Substitutions in a minibinder against a head decoration protein

The target is a head decoration protein from the Terrabacteria group.

Target sequence: MAENLYSKIGEVKLDNLIADSIVPVLVKGITLEKGQGVLKRGTVLGIVTATGLAKVVDSSKTDGTENADCILADDVDTGDGSATTDFPAQAYISGCFNRNALIFGGTDTVEKHETRLRELGIFLKDNIAY

Starting binder sequence: SSLRVRFDKENGFVMFNFNKEGEGSALAVTLDKDGTLSFYYWSDDEEFSLKIKSKDYEKLKEIVLEILKELGFDEYEKFRKEYEKAVEIFEKLQ

Folding the sequences together gives this model.
Amino acid sequence: MAENLYSKIGEVKLDNLIADSIVPVLVKGITLEKGQGVLKRGTVLGIVTATGLAKVVDSSKTDGTENADCILADDVDTGDGSATTDFPAQAYISGCFNRNALIFGGTDTVEKHETRLRELGIFLKDNIAY
Amino acid sequence: SSLRVRFDKENGFVMFNFNKEGEGSALAVTLDKDGTLSFYYWSDDEEFSLKIKSKDYEKLKEIVLEILKELGFDEYEKFRKEYEKAVEIFEKLQ
Repeated sequence: MAENLYSKIGEVKLDNLIADSIVPVLVKGITLEKGQGVLKRGTVLGIVTATGLAKVVDSSKTDGTENADCILADDVDTGDGSATTDFPAQAYISGCFNRNALIFGGTDTVEKHETRLRELGIFLKDNIAY
Repeated sequence: SSLRVRFDKENGFVMFNFNKEGEGSALAVTLDKDGTLSFYYWSDDEEFSLKIKSKDYEKLKEIVLEILKELGFDEYEKFRKEYEKAVEIFEKLQ
């Protein structure tokens, strides 16, 4: 039973990616498709409709990953495609994040995905510093 | 307009995400089990945040409803239903 696939991180510490704690930072488990190389924390992910696997968001696609879904929480090396399995990971589904720390696929920029992220409860802000 | 509700029983909060799809405005409302109500609103023109703490869950509910009306969100019945469910759970945790 997949009753609750997310949780609030207890005490949220602000960093280059997490810009504010006013909106709870929530995570869910995802499975990254193998063969995407090293994916960095802050990579915006879309979900392949046919498989449910997560890939770097890329607005030029038509497989479902053209739509932003979540933000990768940790660096993961998904390799070159030779692995026999895909890669479990955690991704943020809620919170306030530094617009300038996000990573997108293809030639995408934050403006392509900001509205969709906001609709999901993922808000983008400039860096809080100072 | 739509409303997404995320309930975290283990950490004792419920989050309501209101948005007007395609309009670039969204409101996040969070109620913690200790009575802290947090708002975060973003639009192309403005953003604000607000925290209110009260043990009067009915008053907090009415404040949210007034803000929804003022900002033009319209998912009132789903909000009421889910808010009341969350409060019932929170009151049992106390």

All structures and binding effects described here are inferred by computation, and none has been measured.

What happens when Ser49→Leu is made in the fifth strand of the starting binder?

Result: The variant scores below the baseline, meaning the best design so far, and is set aside. Ser49 rests against the target's Ile22. Leucine might seem a natural partner for isoleucine, but the model cannot place this variant reliably, perhaps because the larger side chain lacks room.

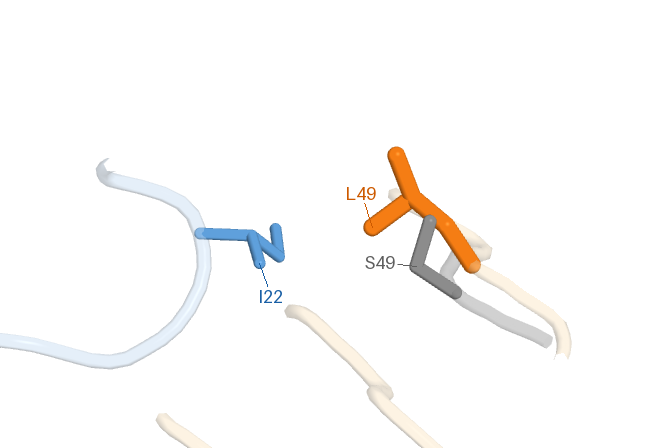
Ser49→Leu beside the target's Ile22, with the old side chain in gray, the new one in orange and the target in blue. Here and below, any dashes link polar atoms that lie close in one sampled model; a bond that most other predictions lack is treated as absent in the text.

How does the binder respond to Thr30→Lys in its third strand?

Result: It becomes a poorer predicted binder, so Thr30 stays. The threonine lies against the target's Pro24, and with lysine no dependable complex emerges. A long, charged side chain is probably ill suited to this nonpolar contact.

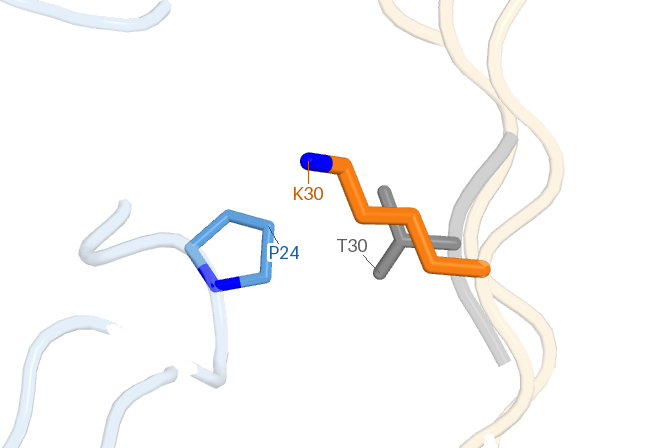
Thr30→Lys and the target's Pro24.

What does Asn17→Ile do in the second strand?

Result: The variant scores far above the baseline and replaces it. Asn17 only grazes the target's Leu120, Gly121 and Phe123, whereas isoleucine settles against Gly121. The binder's Ala26 meanwhile loses contact with target Arg118. Glycine has no side chain, so it may leave a space that a nonpolar group can usefully fill in this version of the interface.

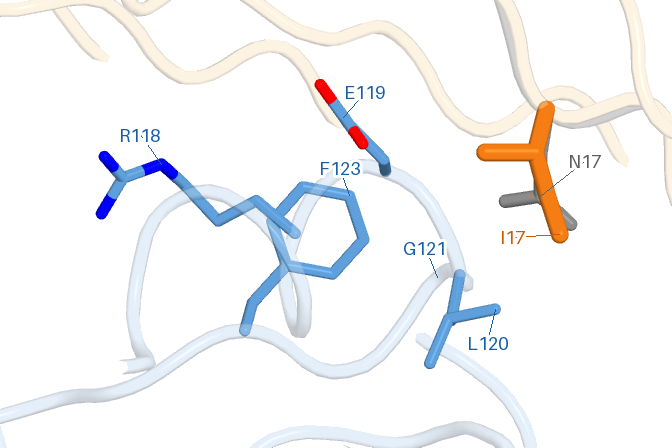
Asn17→Ile with target residues Arg118, Glu119, Leu120, Gly121 and Phe123.

What comes of combining Phe7→Leu, Phe13→His and Glu82→Lys?

Result: By the model, this variant is much less likely to bind, and it is dropped. Its position on the target is uncertain. In the baseline, Phe13 covers the target's Lys8, Pro24 and Leu26, while Phe7 contacts target Met1 and Glu82 just brushes it. A more polar histidine could weaken the nonpolar packing, but the three effects cannot be separated.

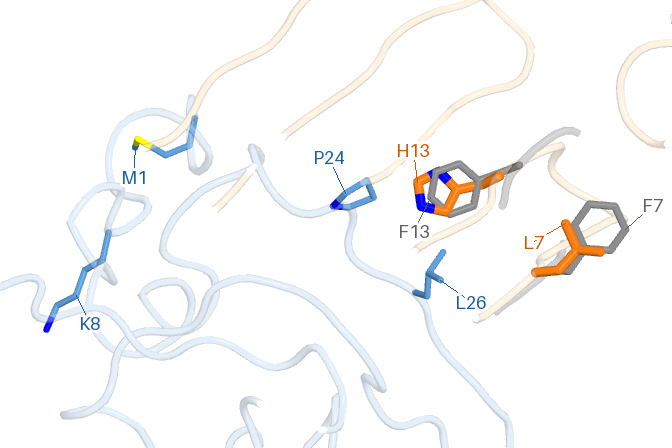
Phe13→His and Phe7→Leu with the target's Met1, Lys8, Pro24 and Leu26.

How do Tyr40→Ala and Ala86→Pro fare together?

Result: They score below the baseline and are not kept. Tyr40, in the fourth strand, spans the target's Ile22, Val23, Cys96, Phe123 and Lys125, and alanine reaches only Ile22. The binder's Trp42 picks up Val23 and Cys96 but leaves Arg118, and its Glu47 loses a salt bridge to Lys125. Removing the ring is a plausible cause, though proline may also disturb the binder's second helix.

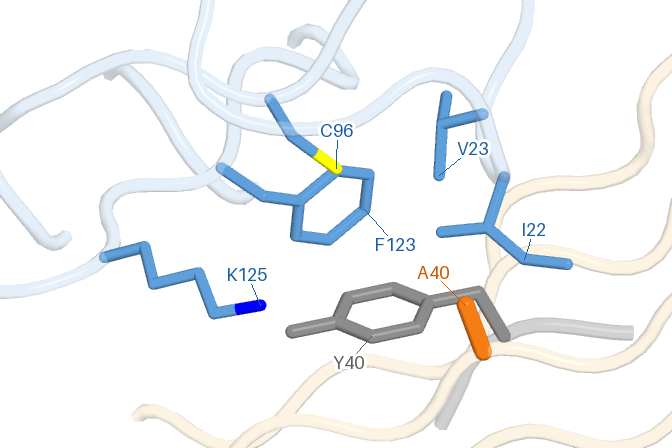
Tyr40→Ala with the target's Ile22, Val23, Cys96, Phe123 and Lys125.

What is the effect of Ala26→Leu with Glu47→Phe?

Result: The pair makes a far poorer predicted binder, with no trustworthy binding arrangement, and the baseline stands. Ala26, in the third strand, sits against the target's Phe123, and Glu47, in the fifth, pairs with target Lys125. Leucine may crowd the first site, and phenylalanine cannot form the salt bridge at the second. Either could contribute.

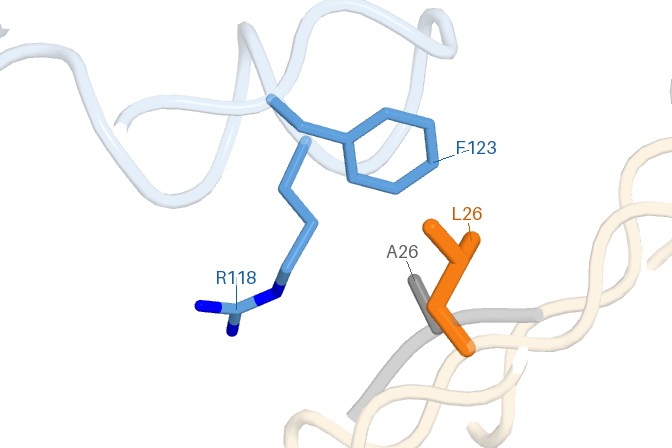
Ala26→Leu near the target's Arg118 and Phe123.

What follows from Asp8→Tyr in the first strand?

Result: The variant scores below the baseline, so aspartate remains. Asp8 hydrogen-bonds to the backbone of the target's Lys8. Tyrosine instead leans on target Leu26 and Ile93, while the binder's Arg6 loses its contact with that leucine. The ring seems to compete for surface already in use, at the price of a hydrogen bond.

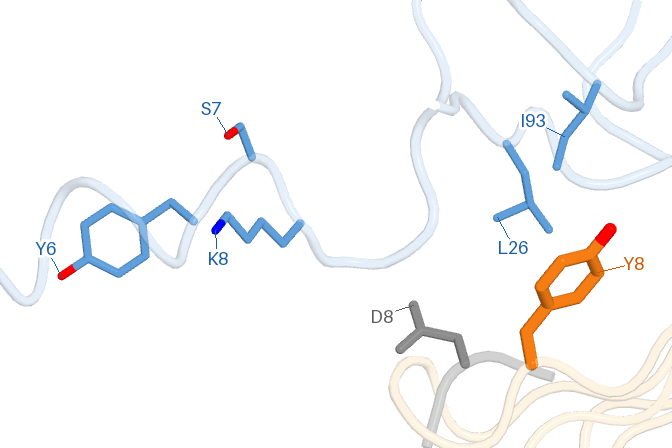
Asp8→Tyr with the target's Tyr6, Ser7, Lys8, Leu26 and Ile93.

Where do Glu47→Leu and Glu82→Lys lead?

Result: The model rates this variant less likely to bind, and it is discarded. Leu47 trades the salt bridge with target Lys125 for contact with Val23, and Lys82 has no steady partner on the target. The binder shifts, its Tyr40 moving off Cys96, Phe123 and Lys125 and onto Pro24. New links, including a salt bridge from binder Asp45 to target Arg99, apparently do not compensate.

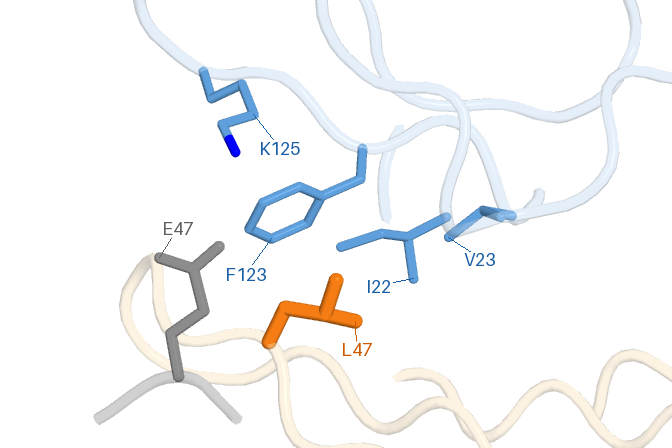
Glu47→Leu with the target's Ile22, Val23, Phe123 and Lys125.

How does the combination of Phe7→Thr, Asn19→Arg and Ala86→Leu perform?

Result: It scores far below the baseline and is left behind. No reliable complex is predicted. Asn19, in the second strand, lies against the target's Glu119 and hydrogen-bonds to its backbone. Arginine offers a complementary charge but may be too long to reproduce that fit. The other substitutions, both near target Met1, could also be responsible.

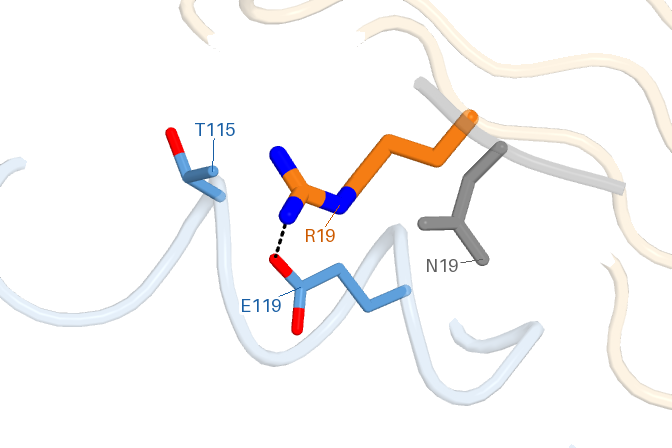
Asn19→Arg beside the target's Thr115 and Glu119.

What does Tyr40→Asp do by itself?

Result: Predicted binding is much poorer, and tyrosine is retained. The model finds no convincing placement once the ring that covers the target's Ile22, Val23, Cys96, Phe123 and Lys125 is gone. Aspartate is short and brings a charge to a mostly hydrophobic patch. Together with the alanine variant, this suggests that the site needs broad nonpolar coverage.

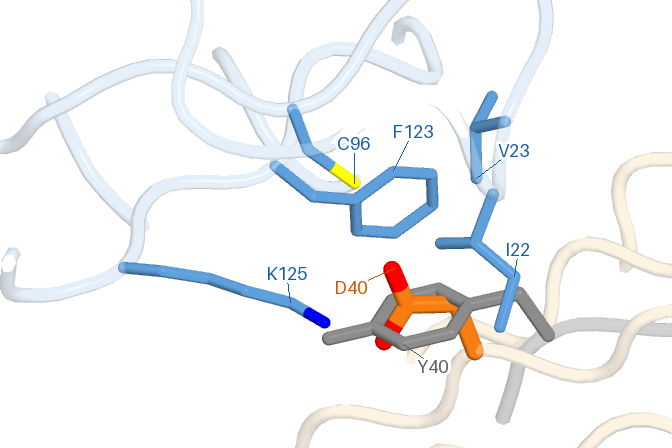
Tyr40→Asp with the target's Ile22, Val23, Cys96, Phe123 and Lys125.

What happens with Glu10→Asp, Asp32→Tyr and Trp42→Asp together?

Result: The variant scores above the baseline, and all three substitutions are carried forward. Asp42, in the fourth strand, keeps tryptophan's contacts with the target's Arg118 and Phe123 and adds a salt bridge to Arg118, despite the like charge of target Glu114 nearby. The binder's Asp44 also pairs with Arg118 and its Ala26 regains contact there, while Tyr40 leaves Lys125. Position 10 stays clear of the target, and Tyr32 only skims Pro24. Charge pairing is the likeliest explanation, though no variant isolates it.

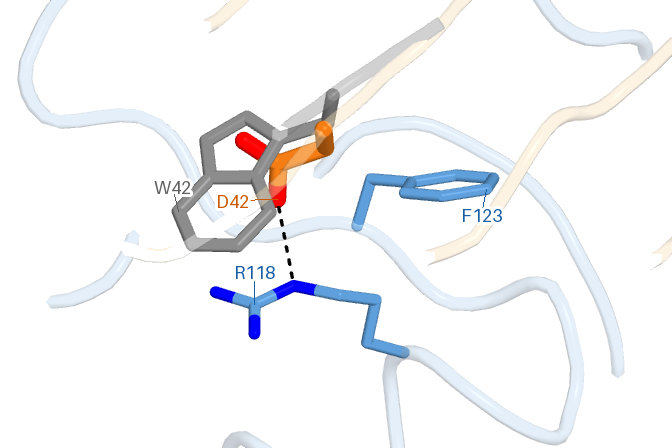
Trp42→Asp with the target's Arg118 and Phe123.

How does Met15→Leu in the second strand compare?

Result: It gives a better predicted binder and becomes the baseline. Methionine contacts the target's Pro24 and Leu26, whereas leucine contacts Val23 and Pro24. The shorter, branched side chain may fit this loop more snugly. The gain comes even though the binder's Arg6 loses its hydrogen bonds to the backbone of target Ile93 and Leu120.

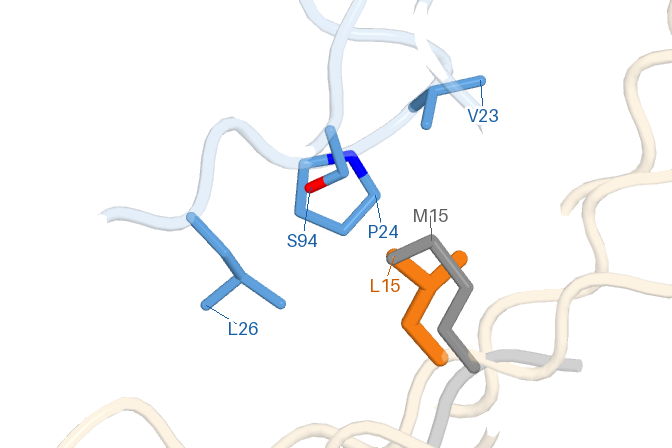
Met15→Leu with the target's Val23, Pro24, Leu26 and Ser94.

What does Ala26→Leu do without an accompanying substitution?

Result: The variant scores far below the baseline, and alanine stays. Leucine touches the same target residues, Arg118 and Phe123, but the surroundings change. The binder's Leu15 loses Pro24, Ile17 loses Leu120, and Asn19 loses its hydrogen bond to Glu119. Although contacts form elsewhere, the added bulk appears to pry the second strand away from the target.

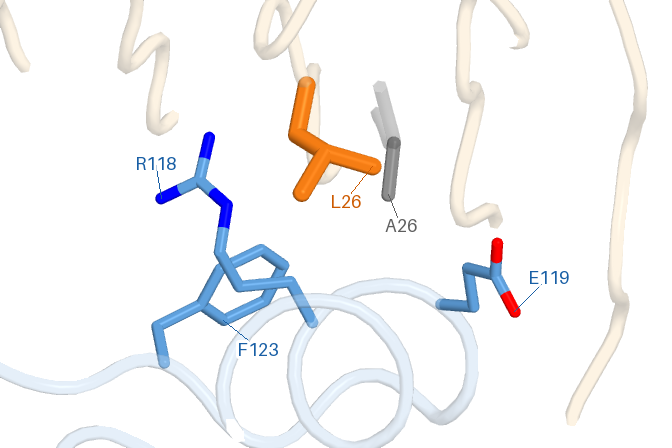
Ala26→Leu with the target's Arg118, Glu119 and Phe123.

What is the combined effect of Arg4→Leu, Glu21→Gln and Ser25→Asp?

Result: The variant scores about level with the baseline and is not adopted. Leu4, in the first strand, keeps contact with the target's Leu120. It removes a like-charge approach to target Arg116, but also a hydrogen bond to the backbone of Glu119, and these effects may cancel. Positions 21 and 25 remain marginal contacts, and the binder's Ile17 slips off Leu120.

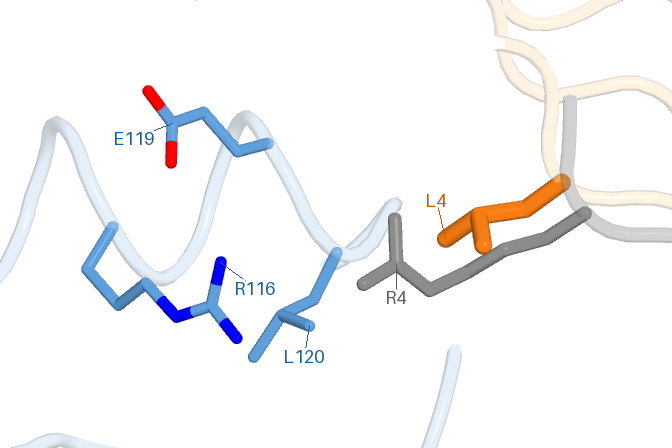
Arg4→Leu with the target's Arg116, Glu119 and Leu120.

How do Asp8→Tyr, Phe13→Tyr and Asn19→Glu work as a group?

Result: The model finds the variant far less likely to bind, so none is kept. Tyr8 rests on the target's Leu26, which Asp8 now hardly reaches, and Tyr13 preserves phenylalanine's contacts with Pro24 and Leu26. Glu19 loses the backbone hydrogen bond and sets a negative charge beside target Glu119. That repulsion is a reasonable suspect, though untested alone. The binder's Arg4 and Leu15 also lose contact with Leu120 and Pro24, respectively.

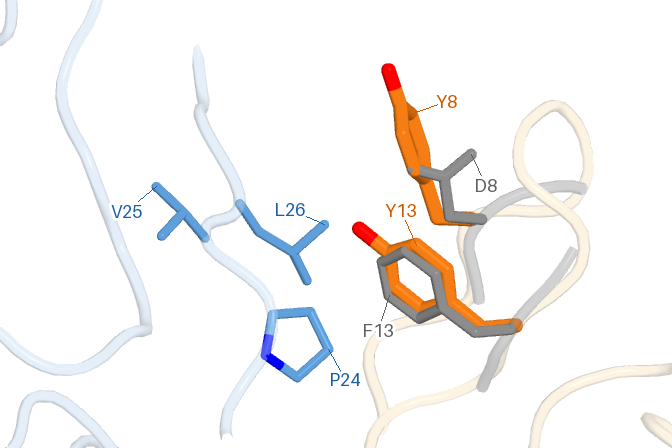
Phe13→Tyr and Asp8→Tyr with the target's Pro24, Val25 and Leu26.

What comes of Gly24→Pro with Glu70→Lys?

Result: Predicted binding is essentially unchanged, and the baseline stays. Position 24, in the third strand, hydrogen-bonds to the target's Arg118 through its own backbone, and proline preserves that bond. Position 70, in the first helix, has no lasting target contact with either side chain. The binder's Asp42 loses its packing against Arg118, at little apparent net cost.

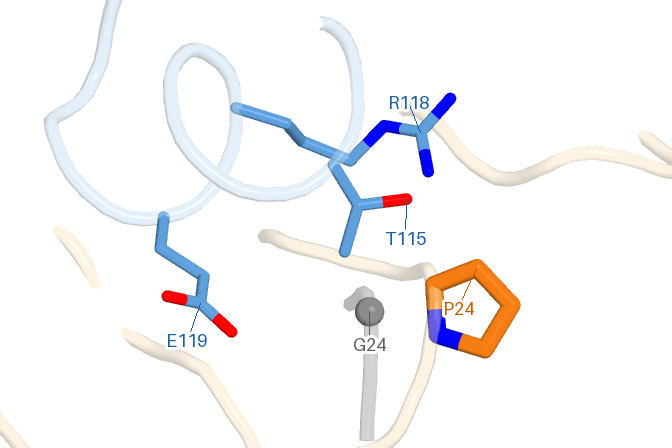
Gly24→Pro with the target's Thr115, Arg118 and Glu119.

What happens when Ile17→Asn is paired with Ser38→Ala?

Result: This variant scores above the baseline and takes its place. Ala38, in the fourth strand, replaces serine's hydrogen bond to the backbone of target Ile22 with nonpolar contact on that residue. The restored Asn17 gives up isoleucine's packing on Leu120 and Gly121, touching them only lightly. The binder's Arg4 and Arg6 gain hydrogen bonds to the backbone of Leu120 and Ile93, respectively, and Arg4 moves away from target Arg116, while Leu15 leaves Val23.

Since isoleucine helped greatly earlier, either its value depends on its neighbors or Ala38 outweighs its loss. The paired substitutions leave this unresolved.

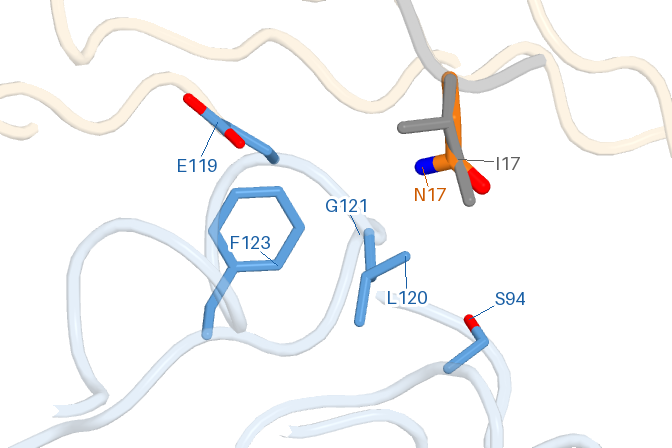
Ile17→Asn with the target's Ser94, Glu119, Leu120, Gly121 and Phe123.

How does Ala26→Ile fare?

Result: It yields a poorer predicted binder and is not retained. Isoleucine adds the target's Glu119 to alanine's contacts with Arg118 and Phe123, and the binder's Lys51 reaches Ile22, but Arg6 loses its hydrogen bond to Ile93. As with leucine, a larger side chain here seems to unsettle other parts of the interface.

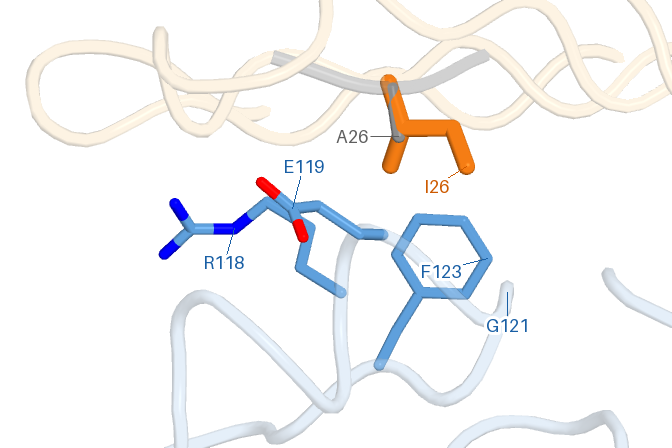
Ala26→Ile with the target's Arg118, Glu119, Gly121 and Phe123.

What do Asp8→Tyr and Gln94→Asn do to this baseline?

Result: The variant scores about the same and is not carried forward. Tyr8 again takes over contact with the target's Leu26 from the binder's Arg6, which also loses its hydrogen bond to Ile93. Position 94, at the binder's tip, makes no stable target contact either way. The earlier penalty for tyrosine may be absent because Asp8 no longer has a hydrogen bond to lose.

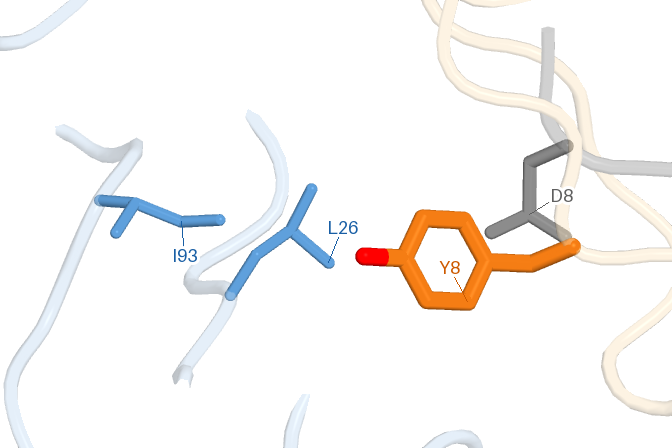
Asp8→Tyr with the target's Leu26 and Ile93.

Which design comes out best overall?

It is the variant produced by Ile17→Asn and Ser38→Ala, which scores far above the starting binder and has a confidently predicted interface. It differs from the start by Glu10→Asp, Met15→Leu, Asp32→Tyr, Ser38→Ala and Trp42→Asp.

Final binder sequence: SSLRVRFDKDNGFVLFNFNKEGEGSALAVTLYKDGTLAFYYDSDDEEFSLKIKSKDYEKLKEIVLEILKELGFDEYEKFRKEYEKAVEIFEKLQ

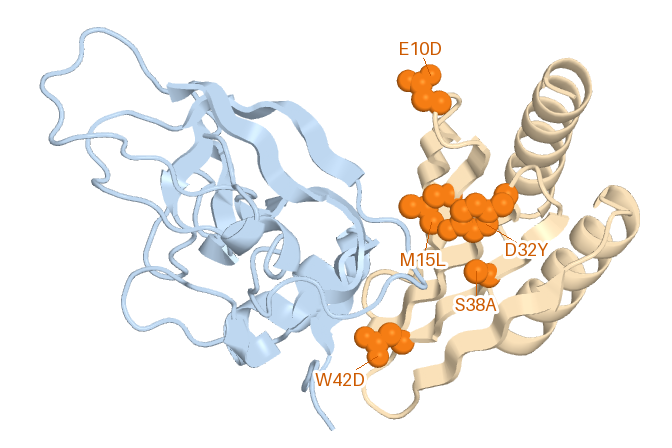
The whole final complex, with the target in pale blue, the binder in pale orange and the side chains that differ from the start as orange spheres.

What does this target want from a binder?

The predictions favor a sheet that lays well-fitted, largely nonpolar side chains over the target's Ile22 to Pro24 loop and the neighboring strands. The binder's Tyr40 supplies a broad ring across Ile22, Val23, Cys96 and Phe123. Phe13 covers Pro24 and Leu26, and Leu15 and Thr30 also meet Pro24. Small residues fill the close approaches, with Ala26 against Arg118 and Phe123, Ala28 against Val23 and Phe123, and Ala38 against Ile22.

Around this patch, the favored design offers the acidic Asp42 and Asp44 to the target's Arg118, and the neutral Asn19 to Glu119. Its Arg4 and Arg6 hydrogen-bond to the target backbone at Leu120 and Ile93, although a variant with leucine at position 4 is tolerated. Whether position 17 is best as isoleucine or asparagine remains open.

The predictions argue against extra bulk at binder positions 26 and 49, lysine at 30, and a small or acidic replacement for Tyr40. Charged residues at 19 and hydrophobic ones at 47 also fare poorly, though only combinations test them. Tyrosine at 8 brings no predicted gain, illustrating that a new contact can simply displace an existing one.